# Side-chain requirements of a nanobody directed at a YaaL family protein

The target is a YaaL family protein from Lachnospiraceae, and the sequence used here may represent one domain of it. The binding site is almost entirely helical, presenting aromatic and aliphatic side chains among polar and charged ones. The binder is a 122-residue nanobody (VHH), numbered sequentially along its chain rather than by an antibody scheme.

Target sequence: MRLLFKKKPPKENLLLINEINKTKIALEAAYSNFENVVDPDLIDSCIYELNAVQNRYKYLIRQAKALDQKYC

Starting nanobody: DVQLVESGGGSVQAGGSLRLSCAASGRTSGILAMAWFRQAPGKEREFVVAILMKNGIISYADSVKGRFTISVDNAKDTVYLQMNSLKPEDTAVYYCAAVVRTLGPLPAEIYWGLGTQVTVSS

Modelled complex:
């Protein structure tokens, strides 16, 4: 997802958008493990990963909102 | 959008048993997996057990295999954790978690309950 700004965003904002997209892809992969994977050896690691990636996504979204307020 | 309420915690002597319940409410049709985690004072939250709702596959942490059993009552959107042969090291706050399919841009989220205290004394 690209954050929309009225001004040209700093390069840091473009890197943040990129990290958000990478994190979304990781979440999609973790989700797929719960729908398609039947290997019980992977369940606990998938839950730990999903929780970690979700926390990182929430953090990145907070950073994106703070930057949006700064440039709006 | 999913709420989880744990119950059944309490105090028991070593070797005893407890049965925890986790009732889910809200958008429960999207639940993909249910799990129990626990956190002892000063330690990180650790995995105990999970069950996949689609196929019933269960994964237990090595430390609880053979002693703990997870079960599900789909009609009541409730999962149970039967804890037998309890040890002092099982003392912790036990949290229920649900992995839920989202309606938003993310495919899934984890929701956590508030936890229920389990105390095992020698």
């Amino acid at each position: 997802m690209r954050l929309l700004f009225k001004k040209k965003p700093p390069k840091e904002n473009l890197l943040l958008i990129n990290e958000i997209n990478k994190t979304k892809i990781a979440l999609e992969a973790a989700y797929s493990n719960f729908e398609n994977v039947v290997d019980p050896d992977l369940i606990d690691s998938c839950i730990y990963e999903l929780n970690a990636v979700q926390n990182r996504y929430k953090y990145l979204i907070r950073q994106a909102k703070a930057l949006d307020q700064k440039y709006c | 959008d999913v709420q989880l309420v744990e119950s059944g915690g309490g105090s028991v002597q070593a070797g005893g048993s407890l049965r925890l319940s986790c009732a889910a409410s809200g958008r429960t049709s999207g639940i993909l997996a249910m799990a129990w985690f626990r956190q002892a004072p000063g330690k990180e939250r650790e995995f105990v057990v999970a069950i996949l709702m689609k196929n019933g596959i269960i994964s237990y942490a090595d430390s609880v295999k053979g002693r703990f059993t997870i079960s599900v009552d789909n009609a009541k959107d409730t999962v149970y954790l039967q804890m037998n042969s309890l040890k002092p090291e099982d003392t912790a706050v036990y949290y229920c978690a649900a992995v839920v399919r989202t309606l938003g841009p993310l495919p899934a989220e984890i929701y956590w309950g508030l936890g229920t205290q389990v105390t095992v004394s020698s």

All structures and binding outcomes are predictions drawn from modeled interfaces, and none is measured. Each step makes substitutions in the parent, the best design up to that point. Substituted positions always belong to the nanobody.

## 1. Positions 59 and 110

The first step combines S to D at position 59, in CDR2, with I to F at position 110, in CDR3. S59 hydrogen bonds to the backbone of target P40 and touches I43. I110 lies against target L50 and N51 and makes a backbone hydrogen bond to Q54.

The variant is a poorer predicted binder and is discarded. No reliable complex emerges. The aspartate may be repelled by target D41 and D44, or the ring may be too bulky, but the effects cannot be separated.

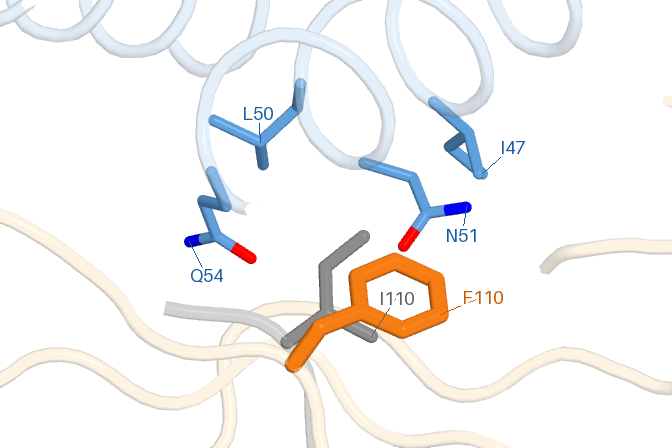
I to F at position 110 near target I47, L50, N51 and Q54, with the old side chain gray, the new one orange and target residues blue, as in all close-ups. Only one of the repeated predictions is pictured each time, with dashes for its possible hydrogen bonds; only those that persist from model to model count as bonds in the text.

## 2. Positions 57 and 105

I to T at position 57 (CDR2) accompanies P to R at position 105 (CDR3). I57 rests on target V38, P40 and I43, whereas P105 only grazes target K24.

The pair is predicted to be neutral, and the parent stays. T57 retains only P40, and R105 remains marginal to K24. The lost hydrophobic contacts appear to contribute little.

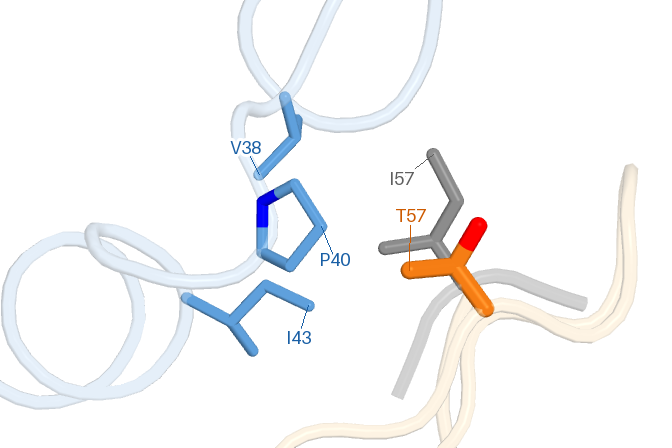
I to T at position 57, with target V38, P40 and I43.

## 3. Positions 54 and 106

This step makes K to P at position 54 (CDR2) and L to E at position 106 (CDR3). K54 brushes target E35, and L106 sits against target L27 and Y57.

The design ranks lower and is dropped. Its placement on the target is uncertain. Proline could distort CDR2, while glutamate would bring a charge to a hydrophobic patch, and either might be responsible.

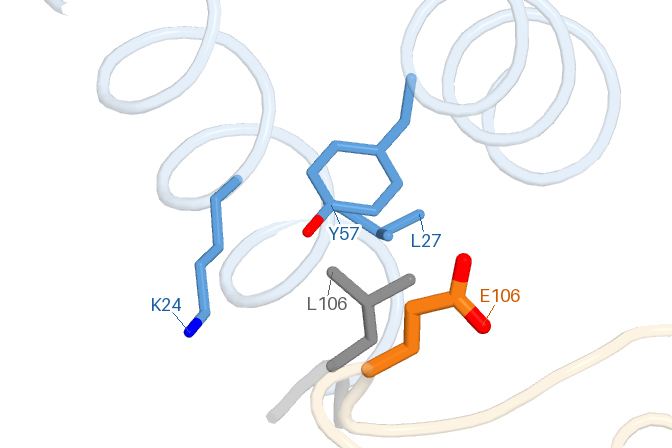
L to E at position 106, beside target K24, L27 and Y57.

## 4. Position 106

The sole substitution is L to I at position 106, where leucine contacts target L27 and Y57.

The rank is essentially unchanged, so leucine remains. I106 reaches the same residues, suggesting that this patch accepts either branching pattern.

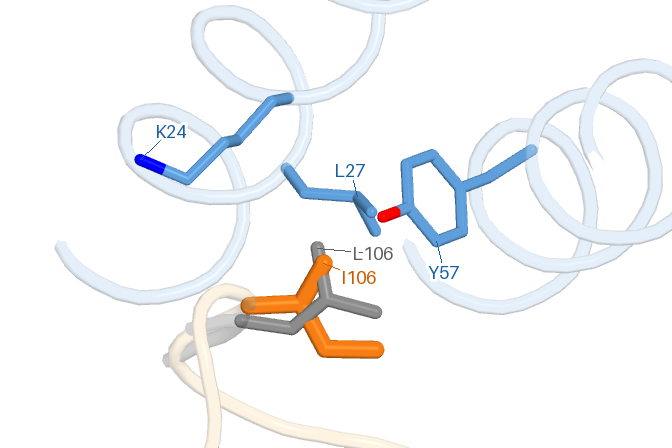
L to I at position 106, near target K24, L27 and Y57.

## 5. Positions 106 and 110

L to Q at position 106 is paired with I to D at position 110. The old side chains cover target L27 and Y57, and target L50 and N51, respectively.

Together they are predicted to be deleterious, and neither is kept. The model finds no dependable binding arrangement. Both put polar groups against target leucines, which probably costs hydration without restoring hydrophobic contact, though their separate shares are unknown.

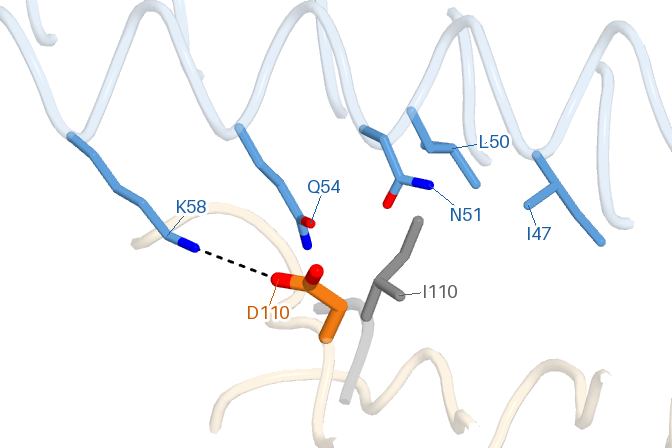
I to D at position 110, with target I47, L50, N51, Q54 and K58.

## 6. Positions 108 and 110

Within CDR3, A to I at position 108 joins I to L at position 110. A108 touches target Y31, while I110 meets target L50 and N51 and bonds to Q54 through its backbone.

The result is a better predicted binder and becomes the parent. I108 now spans Y31 and L50, and L110 preserves its predecessor's interactions. Elsewhere, nanobody P107 loses contact with target Y31, and nanobody E109 with target Q54. Fuller coverage of the hydrophobic surface plausibly outweighs these losses, although neither substitution is tested alone.

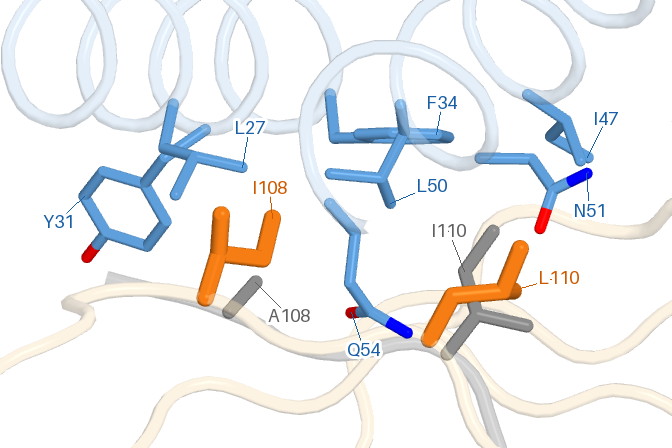
A to I at position 108 and I to L at position 110, with target L27, Y31, F34, L50 and Q54 among the residues drawn.

## 7. Position 52

In CDR2, the substitution is L to S at position 52. L52 nestles against target F34, V37 and I43.

The serine variant ranks lower and is set aside. It yields no trustworthy complex, perhaps because a small polar side chain leaves this hydrophobic cluster uncovered.

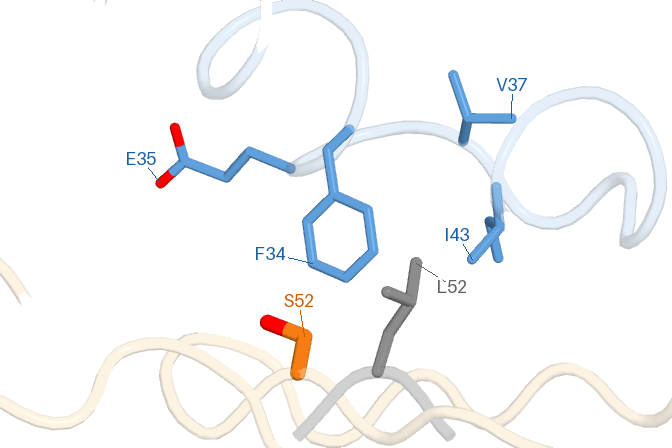
L to S at position 52, near target F34, E35, V37 and I43.

## 8. Positions 52 and 106

L to V at position 52 and L to V at position 106 shorten the side chains that meet target F34, V37 and I43, and target L27 and Y57, respectively.

The predicted effect is neutral, leaving the parent in place. V52 keeps only I43, while V106 still reaches L27 and Y57. Considered alongside serine, this suggests that nonpolar character matters more at position 52 than the full reach of leucine.

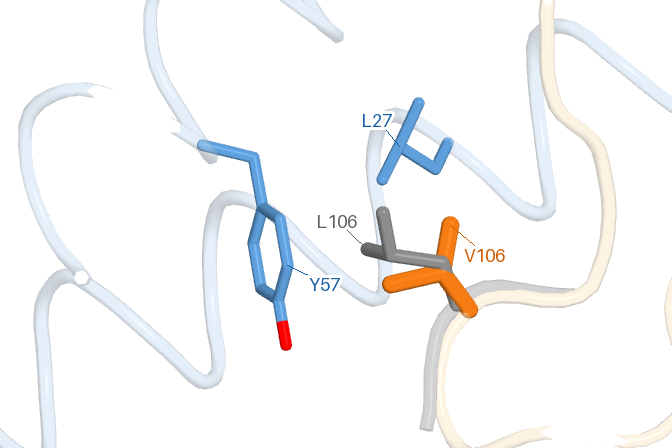
L to V at position 106, against target L27 and Y57.

## 9. Positions 105 and 106

Here P to Y at position 105 comes with L to I at position 106. P105 scarcely reaches target K24, and L106 lies on target L27 and Y57.

This combination ranks higher, and both substitutions are carried forward. Y105 settles against K24, and I106 adds K24 to the contacts leucine made. An aromatic ring can lie along a lysine's aliphatic stem, which may explain the gain. The neutral result for I106 in step 4 points toward tyrosine, but that test used an earlier parent, and the two may cooperate.

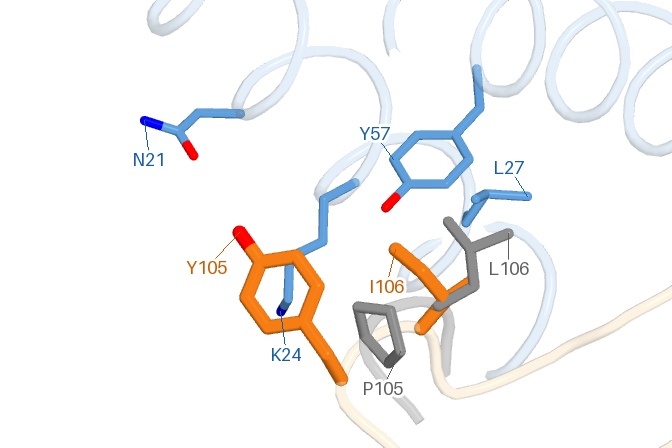
P to Y at position 105 and L to I at position 106, with target N21, K24, L27 and Y57.

## 10. Position 108

The next substitution is I to L at position 108. In the current parent, I108 contacts target L27, Y31 and L50.

Leucine is predicted to be strongly deleterious and is rejected. L108 retains Y31 and L50 but exchanges L27 for A30. That modest shift hardly explains so large a drop, and isoleucine's branching close to the backbone may simply fit better.

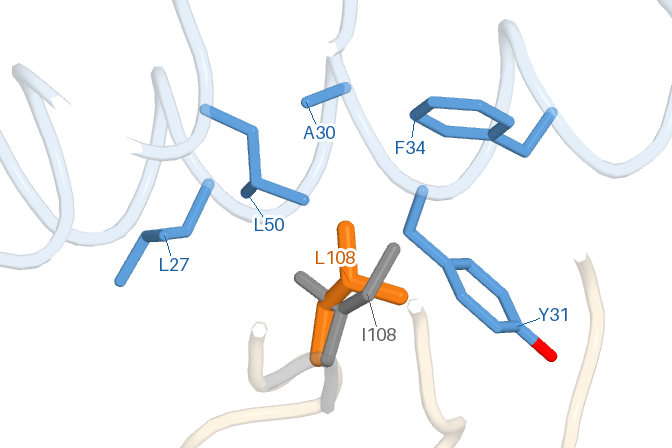
I to L at position 108, among target L27, A30, Y31, F34 and L50.

## 11. Position 99

V to G at position 99 removes a CDR3 side chain that touches target F34 and L50.

The design ranks far lower, so valine stays. No well-defined complex is obtained. Glycine probably leaves a cavity between these hydrophobic residues and may also loosen the loop.

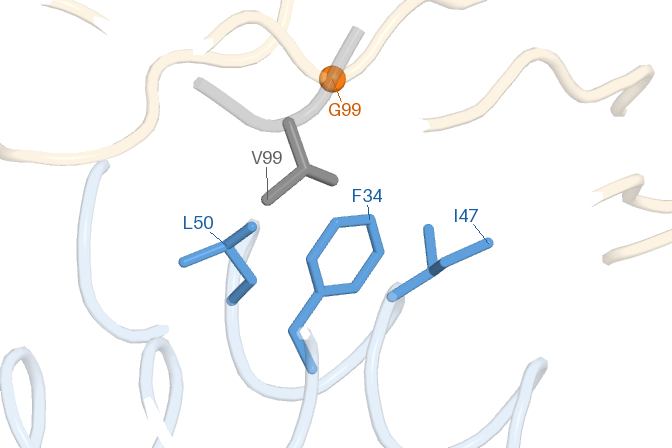
V to G at position 99, with target F34, I47 and L50.

## 12. Position 99

V to L at position 99 lengthens the same side chain facing target F34 and L50.

This variant is a much poorer predicted binder and is not retained. The model again cannot place the nanobody reliably. Since both removal and enlargement are costly, the space appears closely matched to valine's size and shape.

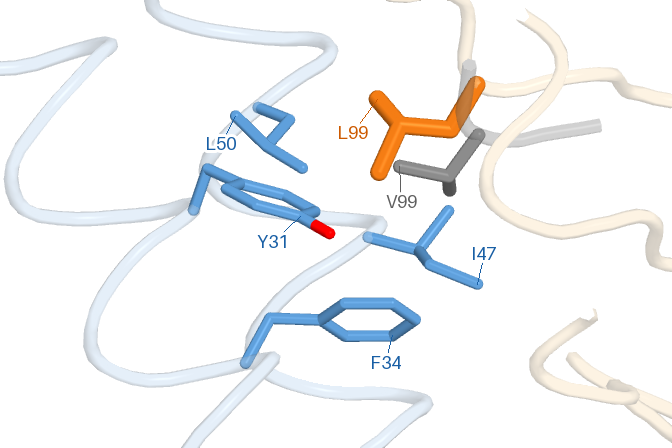
V to L at position 99, with target Y31, F34, I47 and L50.

## 13. Positions 54 and 59

K to I at position 54 is combined with S to N at position 59. In this parent, K54 forms a salt bridge with target E35 and a hydrogen bond to its backbone. S59 bonds to the backbone of target P40 and touches P40 and I43.

The variant ranks about level with the parent, which is kept. I54 makes no persistent target contact, whereas N59 reproduces the serine's interactions. The lysine's link to E35 therefore seems dispensable, unless asparagine compensates for it.

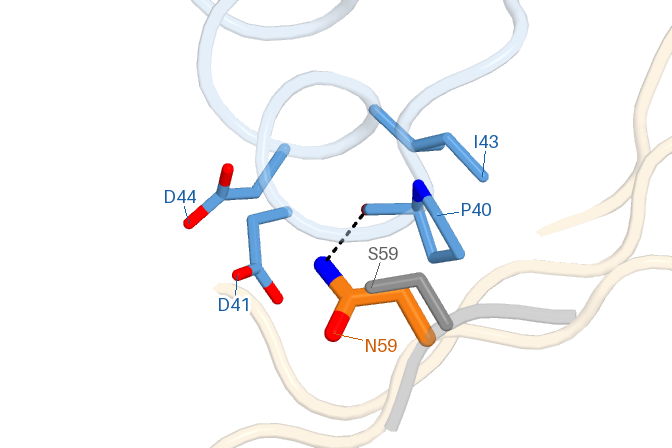
S to N at position 59, near target P40, D41, I43 and D44.

## 14. Positions 33 and 57

A to K at position 33 (CDR1) accompanies I to L at position 57. A33 lies against target F34, and I57 now contacts only target P40.

The pair ranks far lower and is abandoned. No credible binding geometry results. A long, charged side chain crowding F34 is the likelier cause, given the tolerance of position 57 in step 2, but this remains an inference.

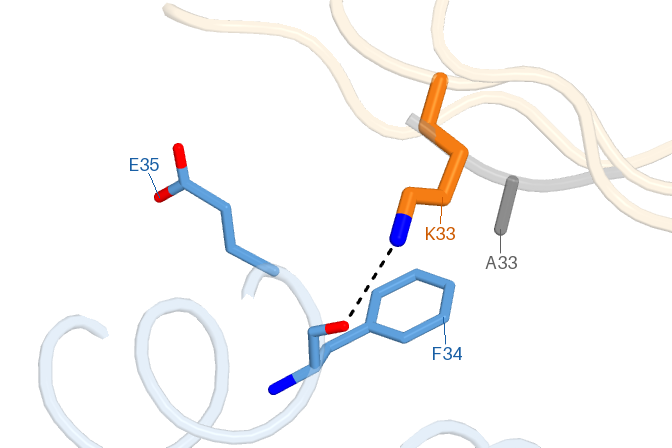
A to K at position 33, beside target F34 and E35.

## 15. Positions 57 and 101

This step makes I to D at position 57 and R to W at position 101 (CDR3). I57 touches target P40. R101 rests on and hydrogen bonds to target Y31, and forms a salt bridge with target E35.

Predicted binding is comparable, and the parent is unchanged. D57 still meets P40, although nanobody S59 no longer lies against it. W101 keeps contact with Y31 but lacks the hydrogen bond and salt bridge. Aromatic contact may offset those losses, or they may be worth little near solvent.

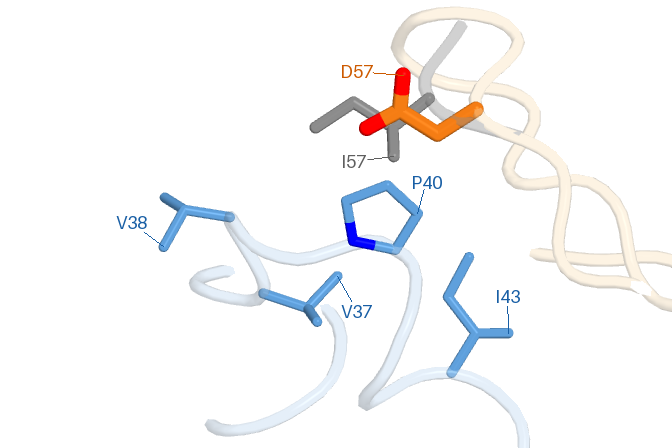
I to D at position 57, with target V37, V38, P40 and I43.

## 16. Position 59

S to L at position 59 replaces a side chain that hydrogen bonds to the backbone of target P40 and touches P40 and I43.

The substitution is predicted to be beneficial and enters the parent. L59 gives up P40, including the hydrogen bond, and lies against I43 and D44. Nanobody I108 also gains contact with target A30. Burying more surface along the helix appears to be worth more than the bond that serine and asparagine both make.

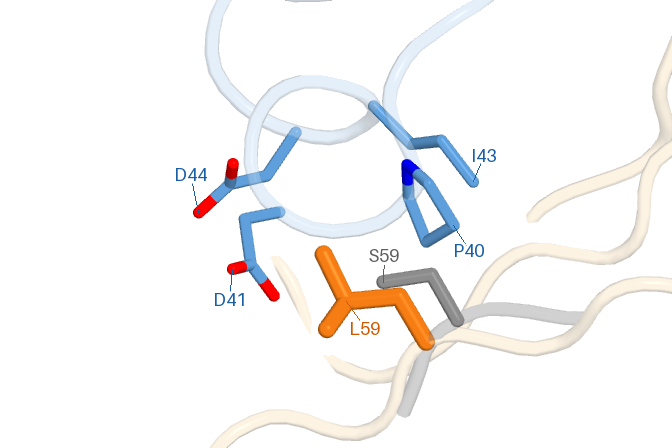
S to L at position 59, near target P40, D41, I43 and D44.

## 17. Positions 52 and 105

L to F at position 52 is made together with Y to F at position 105. L52 contacts target F34 and I43, and Y105 lies along target K24.

The design is a poorer predicted binder, so the parent stands. F52 keeps F34 and I43 and adds V38, while F105 still meets K24. These contacts do not explain the decline, which could reflect crowding at position 52 or loss of the tyrosine hydroxyl.

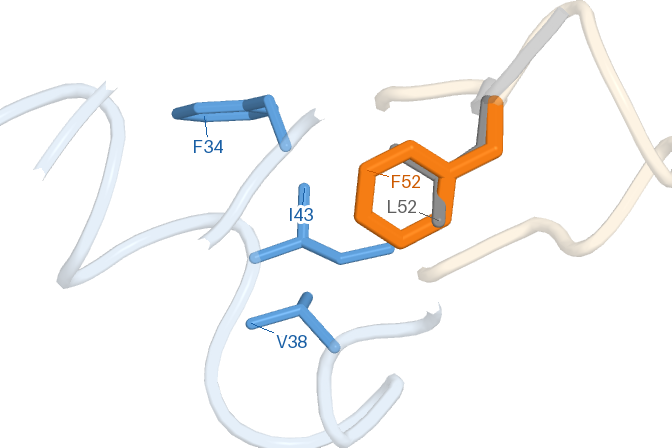
L to F at position 52, with target F34, V38 and I43.

## The resulting design and what the target favors

The best design is that of step 16, which carries L59, Y105, I106, I108 and L110. It ranks far higher than the starting nanobody, and its predicted interface is of moderate confidence.

Final nanobody: DVQLVESGGGSVQAGGSLRLSCAASGRTSGILAMAWFRQAPGKEREFVVAILMKNGIILYADSVKGRFTISVDNAKDTVYLQMNSLKPEDTAVYYCAAVVRTLGYIPIELYWGLGTQVTVSS

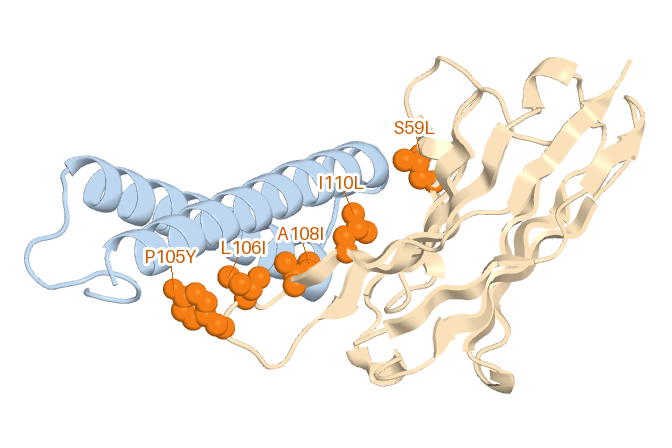
The whole final complex, with the target pale blue, the nanobody pale orange and side chains that differ from the start as orange spheres.

The predictions favor closely fitted hydrophobic coverage of target L27, Y31, F34, I43 and L50. Nanobody positions 99 and 108 are particularly selective, preferring valine and isoleucine, and leucine is costly at both. Position 52 accepts leucine or valine, and position 106 accepts leucine, isoleucine or valine. Leucine is favored at position 59 against target I43 and D44. The best design also places Y105 on target K24 and L110 on target L50, although each arrives as part of a pair.

Nanobody framework residues F37, F47 and W112 meet target I47, Y48, D44 and N51 but are never varied, so their preferences are unknown. Positions 54, 57 and 101 seem more permissive, and salt bridges to target E35 appear optional.

The predictions argue against glycine at position 99 and serine at position 52. On the weaker evidence of paired substitutions, they also discourage polar or charged side chains at 106 and 110, aspartate at 59, proline at 54, lysine at 33, and phenylalanine at 52, 105 or 110.